Side-chain requirements of a minibinder for an Achromobacter phage tail assembly protein

The target is a phage tail assembly protein from Achromobacter, or possibly one domain of it, with this sequence: MSAKTITGKLSFGVEFDGQDHVEFELRLFTAGDNIAALMEVGPENGMRLSCAMLARALMRLGDIPKDALTYAFLAENLVDDDFDVLMLAQSELKKKLRLSSASSPTIGKPSPSLESTATASDVSGA

Its site combines a largely nonpolar helical surface with the neighbouring loops. The starting design is a helical minibinder of 71 residues: SDREIELAMEIFRILLDYYLKRYPPDRREEAIRKAASSFRQQIELMFTSEDIYREAIRRRDREIERLMREQ

Folding the sequences together gives this model.
Amino acid sequence: MSAKTITGKLSFGVEFDGQDHVEFELRLFTAGDNIAALMEVGPENGMRLSCAMLARALMRLGDIPKDALTYAFLAENLVDDDFDVLMLAQSELKKKLRLSSASSPTIGKPSPSLESTATASDVSGA
Amino acid sequence: SDREIELAMEIFRILLDYYLKRYPPDRREEAIRKAASSFRQQIELMFTSEDIYREAIRRRDREIERLMREQ
Repeated sequence: MSAKTITGKLSFGVEFDGQDHVEFELRLFTAGDNIAALMEVGPENGMRLSCAMLARALMRLGDIPKDALTYAFLAENLVDDDFDVLMLAQSELKKKLRLSSASSPTIGKPSPSLESTATASDVSGA
Repeated sequence: SDREIELAMEIFRILLDYYLKRYPPDRREEAIRKAASSFRQQIELMFTSEDIYREAIRRRDREIERLMREQ
């Protein structure tokens, strides 16, 4: 997966090796992440399942080593507010990528004259 | 992609197997509906393509129809 990620900051952050880490980079969940999470924690607790998927999709959290960003670590150290931040970031990235792939006519706007025309770099204005 | 659809349907199979094993036979429909609802929630989080999402939902619905006829 190339550079389709979202960056942001946690509200409280996570302590690791005596430092607080707040800056994150997150990619979208994949089917593989879901399967791995289901095998690790089962489907009955949606928050555990999402946390297990976050552990796989979290490309970076501050300076914490990638191999330390496990489900167990996040479940123990990520406060509820920051879990919500990461899940919202998932939704934001998903919406951003769906809009960029969908052009315009499906959003209920009467014409594709706004951002899709500008972002398409078409020559209709030139 | 075809791989994403195949993996999505693997997720549905995993969910079906999980819930069908935990529900008694006279509540099989509830297990199937629970698996279907869980599946929709999971693929909603994962897919960036509306085409893949819609195809996964379509295949889920066909499998549910088949399973409901078998009981």

The binder's first helix lies across target Ala31, Asn34, Ile35 and Leu38 and reaches the target loop carrying Pro43 and Glu44. Its second helix meets target Thr30, Ala31, Asn34 and Leu49, while its backbone near the end of that helix forms hydrogen bonds with target Lys94 and Arg98. All structures and binding outcomes here come from computation, not experiment.

1. The first trial makes the swap Phe47Trp in the loop after the binder's second helix, where the phenylalanine backbone hydrogen-bonds to target Arg98. Predicted binding is essentially unchanged. Tryptophan rests against Arg98 without that bond, so one interaction may compensate for the other. Phe47 stays.

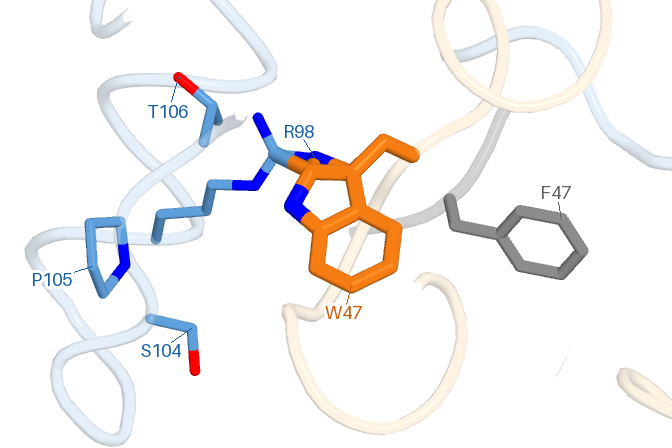
Phe47Trp, with the old side chain gray, the new one orange, and target Arg98, Ser104, Pro105 and Thr106 blue. In every panel, a dashed line is a polar contact in that particular model; the text goes by what most predictions agree on, which may be fewer bonds.

2. Tyr18Asn + Leu45Ala alters two binder helices. Tyr18 lies against target Pro43 and Glu44 and hydrogen-bonds to the latter, while Leu45 grazes a patch including target Phe29, Met53 and Met87. The pair underperforms badly in silico, and no reliable bound arrangement emerges. Both swaps remove nonpolar bulk, a plausible cause, but their effects cannot be separated.

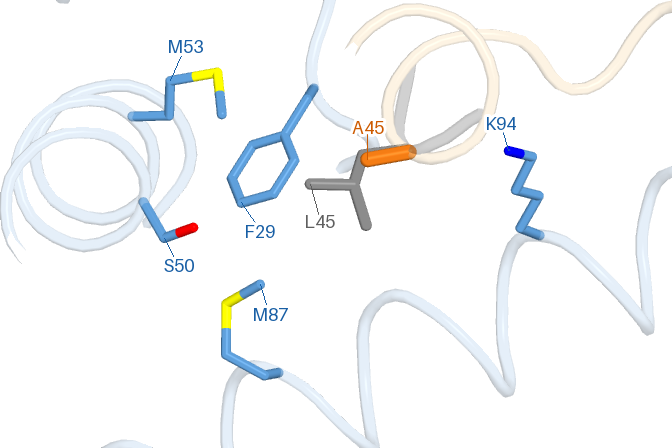
Leu45Ala, laid onto the earlier pose, near target Phe29, Met53 and Met87.

3. Met46Leu replaces a second-helix methionine that contacts target Thr30, Ala31 and Asn34. The variant is predicted to bind more tightly and becomes the best design so far. Leucine keeps these neighbours and adds target Phe29. Its branched, less flexible side chain probably fits this junction of loop and helix more snugly.

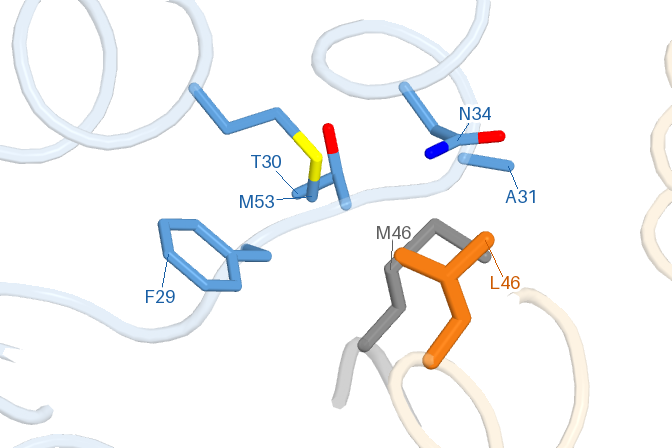
Met46Leu among target Phe29, Thr30, Ala31, Asn34 and Met53.

4. Gln42Asn shortens a second-helix side chain that both touches and hydrogen-bonds to target Asn34. It outperforms the best design so far in silico and is carried forward with Leu46. Asparagine preserves both interactions, although binder Leu45 loses its packing against target Phe29. The shorter amide may make the same bond while giving up less freedom of movement.

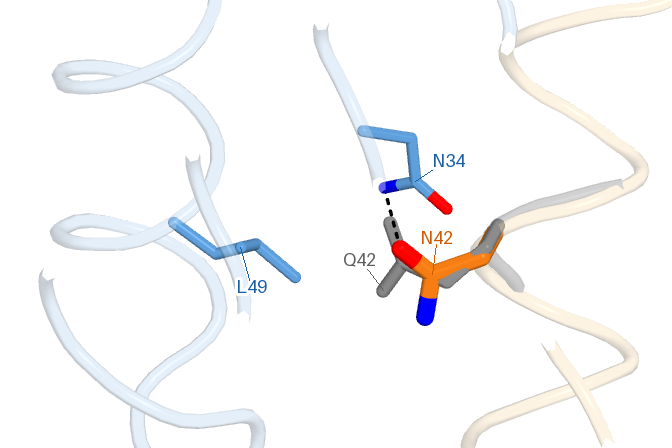
Gln42Asn beside target Asn34 and Leu49, with the old binder laid onto the new pose.

5. Glu6Gln removes a charge from a first-helix position with no persistent target contact. The variant performs about equally in silico and is not adopted. Although the binder shifts on the target, glutamine also finds no steady partner, suggesting that this charge matters little.

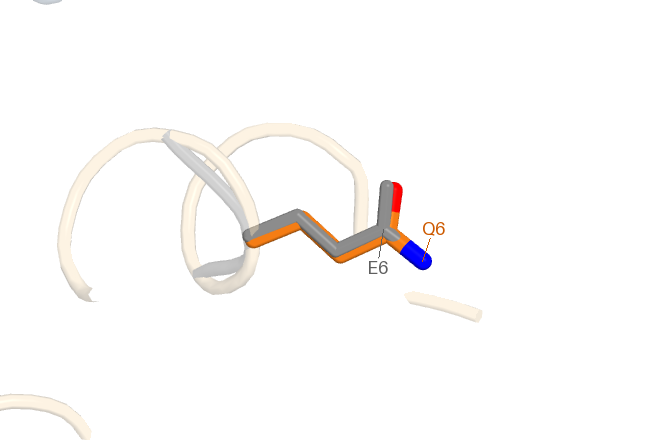
Glu6Gln, with the old binder laid onto the new pose and no target residue nearby.

6. In Leu7Asp + Leu45Tyr, the first leucine touches target Ala31 and the second hydrogen-bonds through its backbone to target Lys94. Predicted binding is weaker. Both contacts survive, but the binder changes position. A carboxylate beside nonpolar Ala31 could be unfavorable, as could a bulky ring at binder position 45, and the trial does not distinguish them.

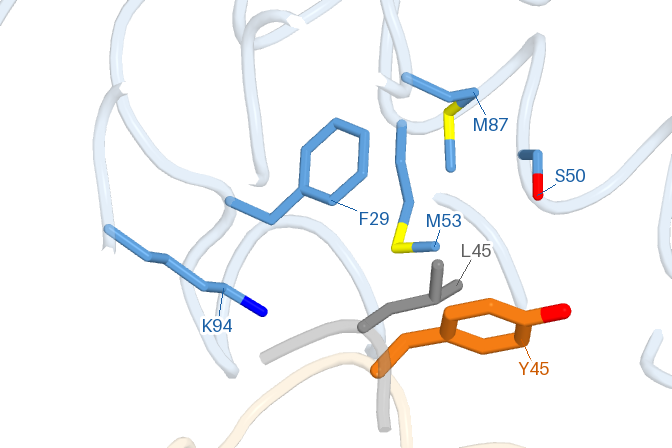
Leu45Tyr with target Phe29, Ser50, Met53, Met87 and Lys94.

7. Arg22Phe + Leu45Phe replaces a first-helix arginine that brushes target Glu44, along with the leucine whose backbone bonds to target Lys94. The variant is predicted to bind far more weakly. Phe45 keeps that bond and gains target Phe29 and Met53, but Phe22 has no stable partner, the pose moves, and binder Tyr19 loses contact with target Glu44. New local packing may come at the expense of the fit elsewhere, though neither swap can be blamed alone.

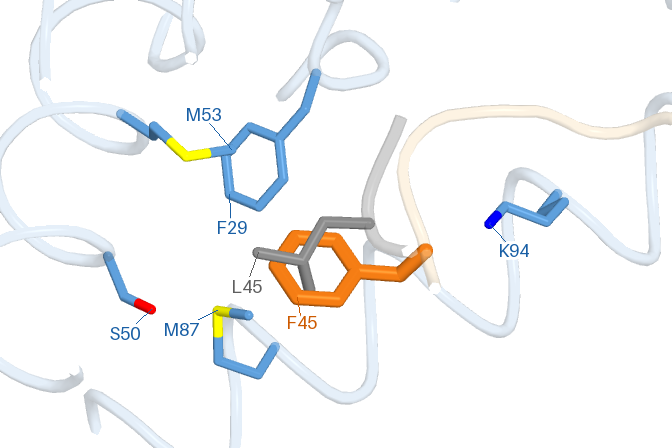
Leu45Phe with target Phe29, Ser50, Met53, Met87 and Lys94.

8. Ile14Met + Tyr18Glu changes successive turns of the first helix, where Ile14 covers target Ile35, Leu38 and Met39, and Tyr18 engages target Pro43 and Glu44. In silico the pair underperforms by a wide margin and cannot be placed with confidence. Glutamate may repel target Glu44 while sacrificing the ring's packing, although the longer methionine could also contribute.

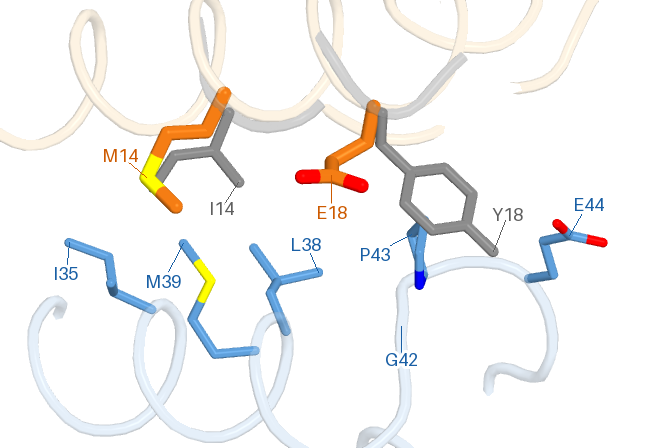
Ile14Met + Tyr18Glu, laid onto the earlier pose, facing target Ile35, Leu38, Met39, Pro43 and Glu44.

9. Leu15Lys puts a charge where the first helix rests on target Leu38 and Pro43. Much weaker binding is predicted, and the binder's position becomes uncertain. The likely cost is burying a charged amino group against nonpolar side chains that cannot replace the water it sheds.

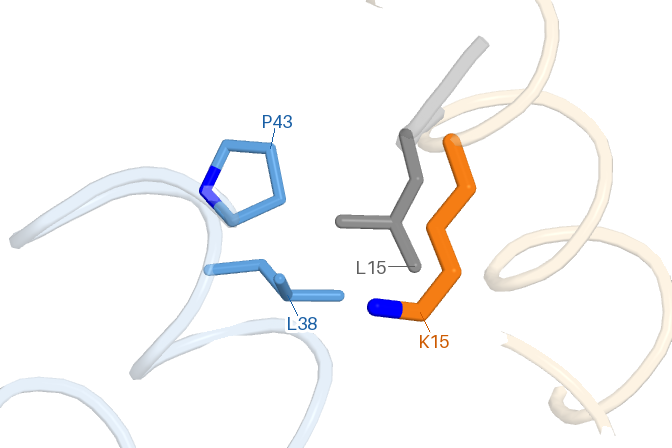
Leu15Lys beside target Leu38 and Pro43.

10. Leu15Phe exchanges the same leucine, lying against target Leu38 and Pro43, for an aromatic residue. The swap underperforms in silico. Phenylalanine retains both partners, but binder Asn42 no longer packs against target Asn34. Nonpolar character alone seems insufficient, perhaps because the larger ring disturbs the neighbouring helix's fit.

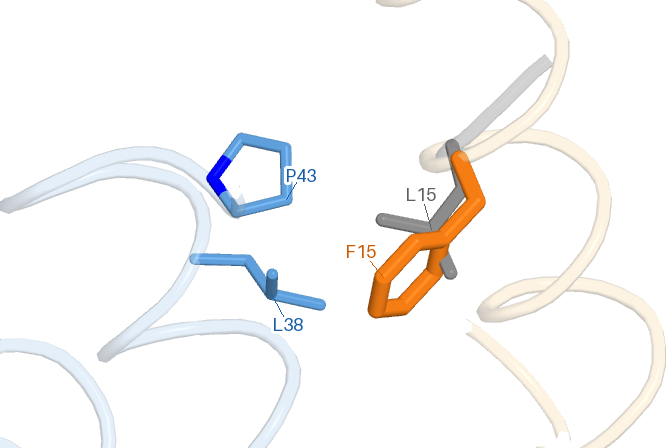
Leu15Phe beside target Leu38 and Pro43.

11. Leu7Ala + Ile14Val trims two first-helix residues, Leu7 against target Ala31 and Ile14 against target Ile35, Leu38 and Met39. Tighter binding is predicted, and both swaps join Asn42 and Leu46 in the best design so far. Ala7 only skims target Ala31 and Ile35, while Val14 retains just Leu38. The reduced contacts do not explain the gain, though either smaller side chain might let the helix settle more comfortably.

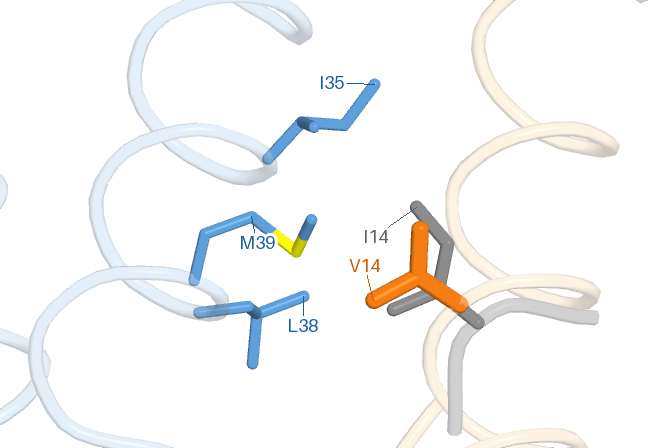
Ile14Val facing target Ile35, Leu38 and Met39.

12. Thr48Val exchanges a hydroxyl for a methyl group on a binder loop residue in light contact with target Arg98. Predicted binding stays about level, so threonine is retained. Valine gains a backbone hydrogen bond to Arg98, which may bring little because water can satisfy the same groups at the interface edge.

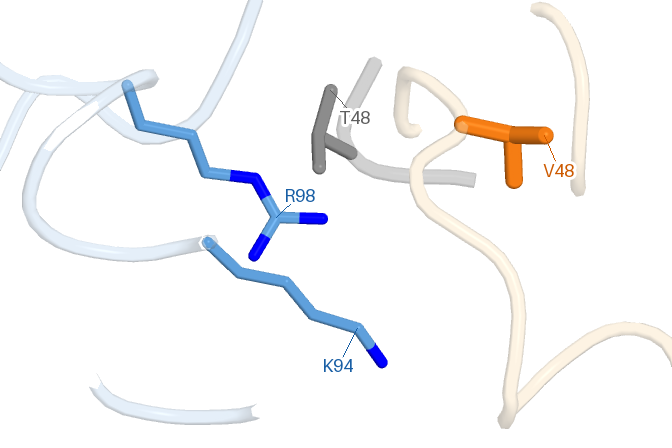
Thr48Val near target Lys94 and Arg98.

13. Asn42His substitutes a ring for the amide that touches and hydrogen-bonds to target Asn34. This variant underperforms severely in silico, yielding no dependable model of the complex. Histidine can also form hydrogen bonds, but its bulk and geometry probably suit this space less well than either glutamine or asparagine.

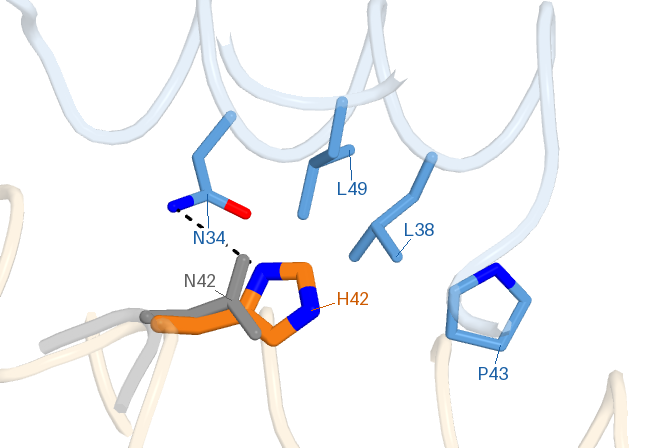
Asn42His among target Asn34, Leu38, Pro43 and Leu49.

14. Leu15Phe is now tried in the binder carrying Ala7 and Val14, where Leu15 still contacts target Leu38 and Pro43. It is predicted to bind far more weakly, and no convincing pose is found. Trimming the helix has apparently not made room for the ring, which is tolerated even less than in trial 10.

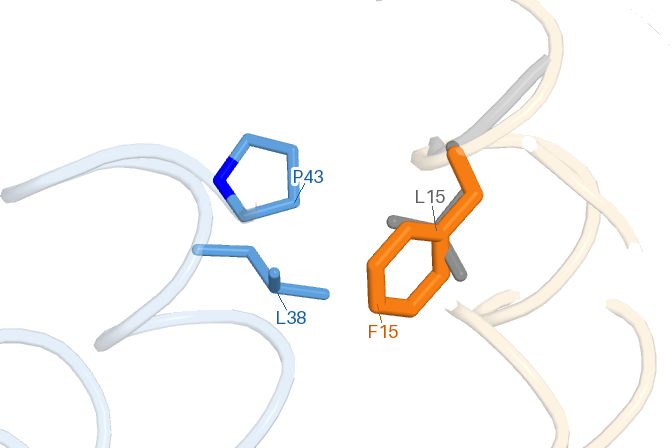
Leu15Phe, laid onto the earlier pose, beside target Leu38 and Pro43.

15. Thr48Pro places a conformationally restricted residue where threonine grazes target Arg98. The predicted loss of binding is large, even though proline packs against Arg98. Since valine is tolerated here, the missing hydroxyl is an unlikely cause. More probably, proline distorts the loop by constraining the backbone and removing its amide hydrogen.

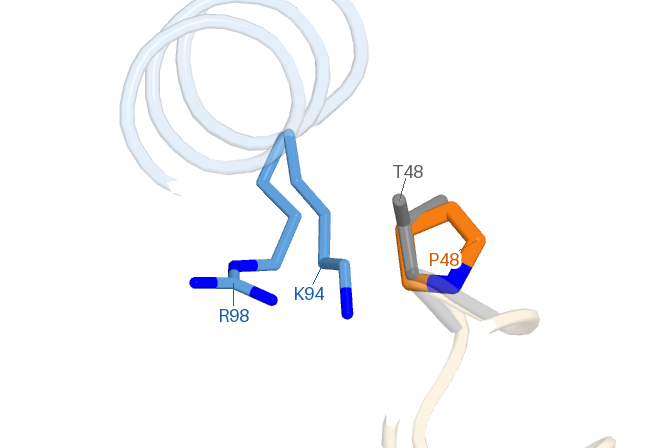
Thr48Pro near target Lys94 and Arg98.

16. Arg62Glu reverses a charge in the binder's third helix, at a position without lasting target contact. It underperforms in silico. Glutamate likewise has no steady partner, so contacts do not explain the result. An effect on the binder's own fold or overall charge is possible.

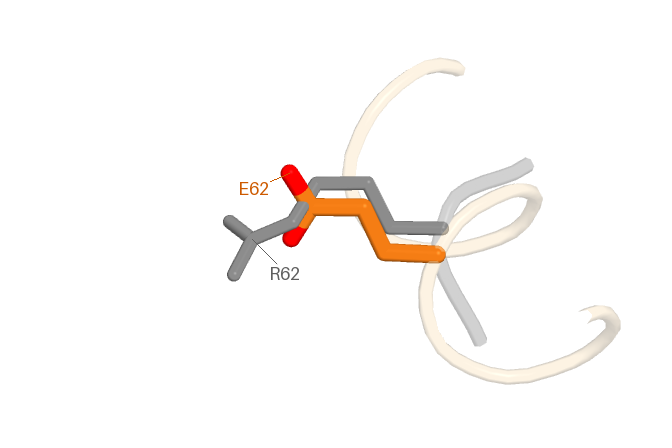
Arg62Glu, with no target residue close enough to draw.

17. Ser37Glu + Thr48Pro changes a second-helix serine with no regular target partner and the threonine that brushes target Arg98. Far weaker binding is predicted. Glu37 makes no steady contact, Pro48 meets target Lys94, and binder Tyr18 gains target Gly42. However, binder Glu44 loses its backbone bond to Lys94, and binder Leu46 leaves target Ala31. Proline alone is damaging in trial 15 and could account for this outcome, leaving the role of Glu37 unresolved.

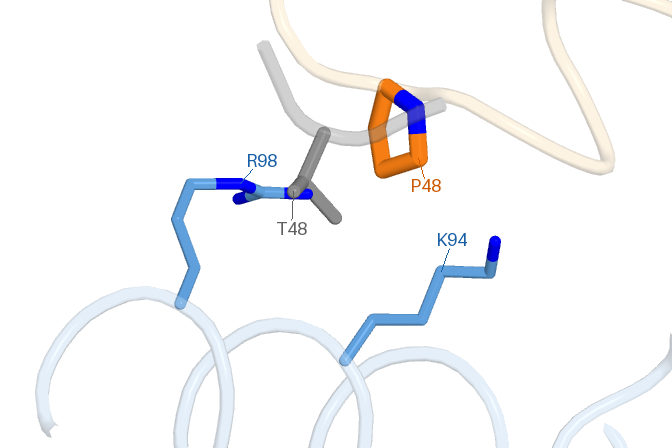
Thr48Pro near target Lys94 and Arg98, with the old binder laid onto the new pose.

18. Gln41Lys adds a positive charge at a second-helix position that does not consistently touch the target. The variant is predicted to bind more weakly. Lysine forms no stable contact either, so the interface offers no direct explanation.

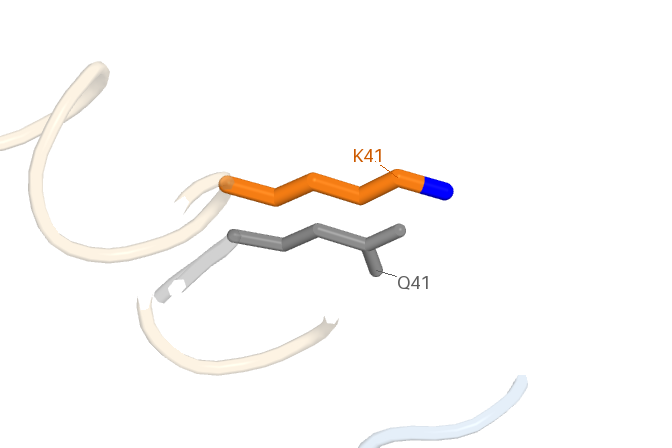
Gln41Lys, with no target residue close enough to draw.

19. Ile11Thr introduces a smaller, more polar residue where the first helix sits against target Ala31, Asn34 and Ile35. The swap underperforms heavily in silico, with no trustworthy placement of the binder. Threonine keeps isoleucine's branching near the backbone, so the likely problem is lost nonpolar surface or a buried hydroxyl.

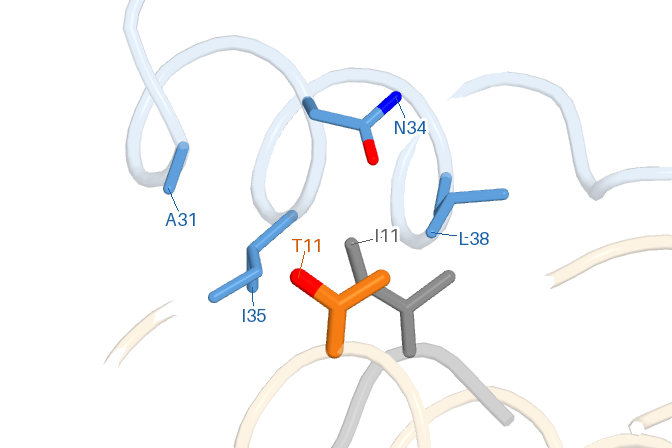
Ile11Thr among target Ala31, Asn34, Ile35 and Leu38.

The best design overall comes from trial 11 and carries Leu7Ala + Ile14Val + Gln42Asn + Met46Leu. It has a confidently modelled interface and is predicted to bind far more tightly than the starting design. Its sequence is: SDREIEAAMEIFRVLLDYYLKRYPPDRREEAIRKAASSFRQNIELLFTSEDIYREAIRRRDREIERLMREQ

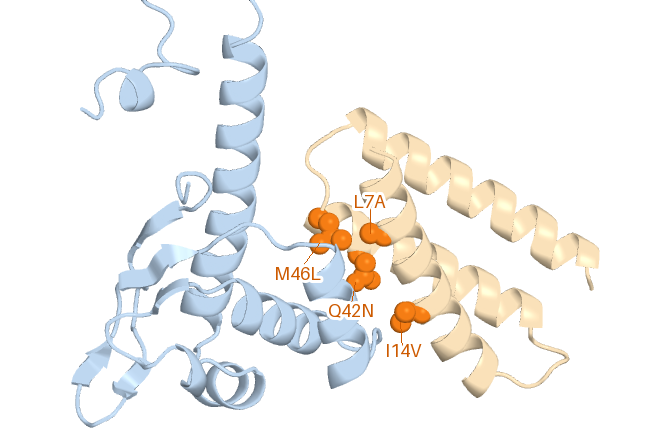
The final complex, with the target pale blue, the binder pale orange, and side chains that differ from the start as orange spheres.

Against this target, the predictions favor a first helix with a closely fitted aliphatic face: Ile11 against target Ala31, Asn34 and Ile35, and Leu15 against target Leu38 and Pro43. Smaller residues at binder positions 7 and 14 are favored as a pair. Binder Glu10 also touches target Ile35, and binder Tyr18 and Tyr19 cover target Pro43 and Glu44. Keeping Tyr18 appears prudent, although it is changed only alongside other swaps, and positions 10 and 19 are untested.

On the second helix, the predictions favor a short amide at position 42 to hydrogen-bond with target Asn34, and leucine at position 46 against target Phe29, Thr30 and Ala31. The backbone of binder Glu44 and Leu45 holds target Lys94, and every pair of swaps that replaces Leu45 underperforms in silico. The following loop tolerates tryptophan at 47 or valine at 48 without clear benefit.

The predictions argue against threonine at binder position 11, lysine or phenylalanine at 15, histidine at 42 and proline at 48. They also disfavor Gln41Lys and Arg62Glu, although neither position steadily contacts the target. Overall, they favor compact side chains matched to the local chemistry over added bulk or extra contacts alone.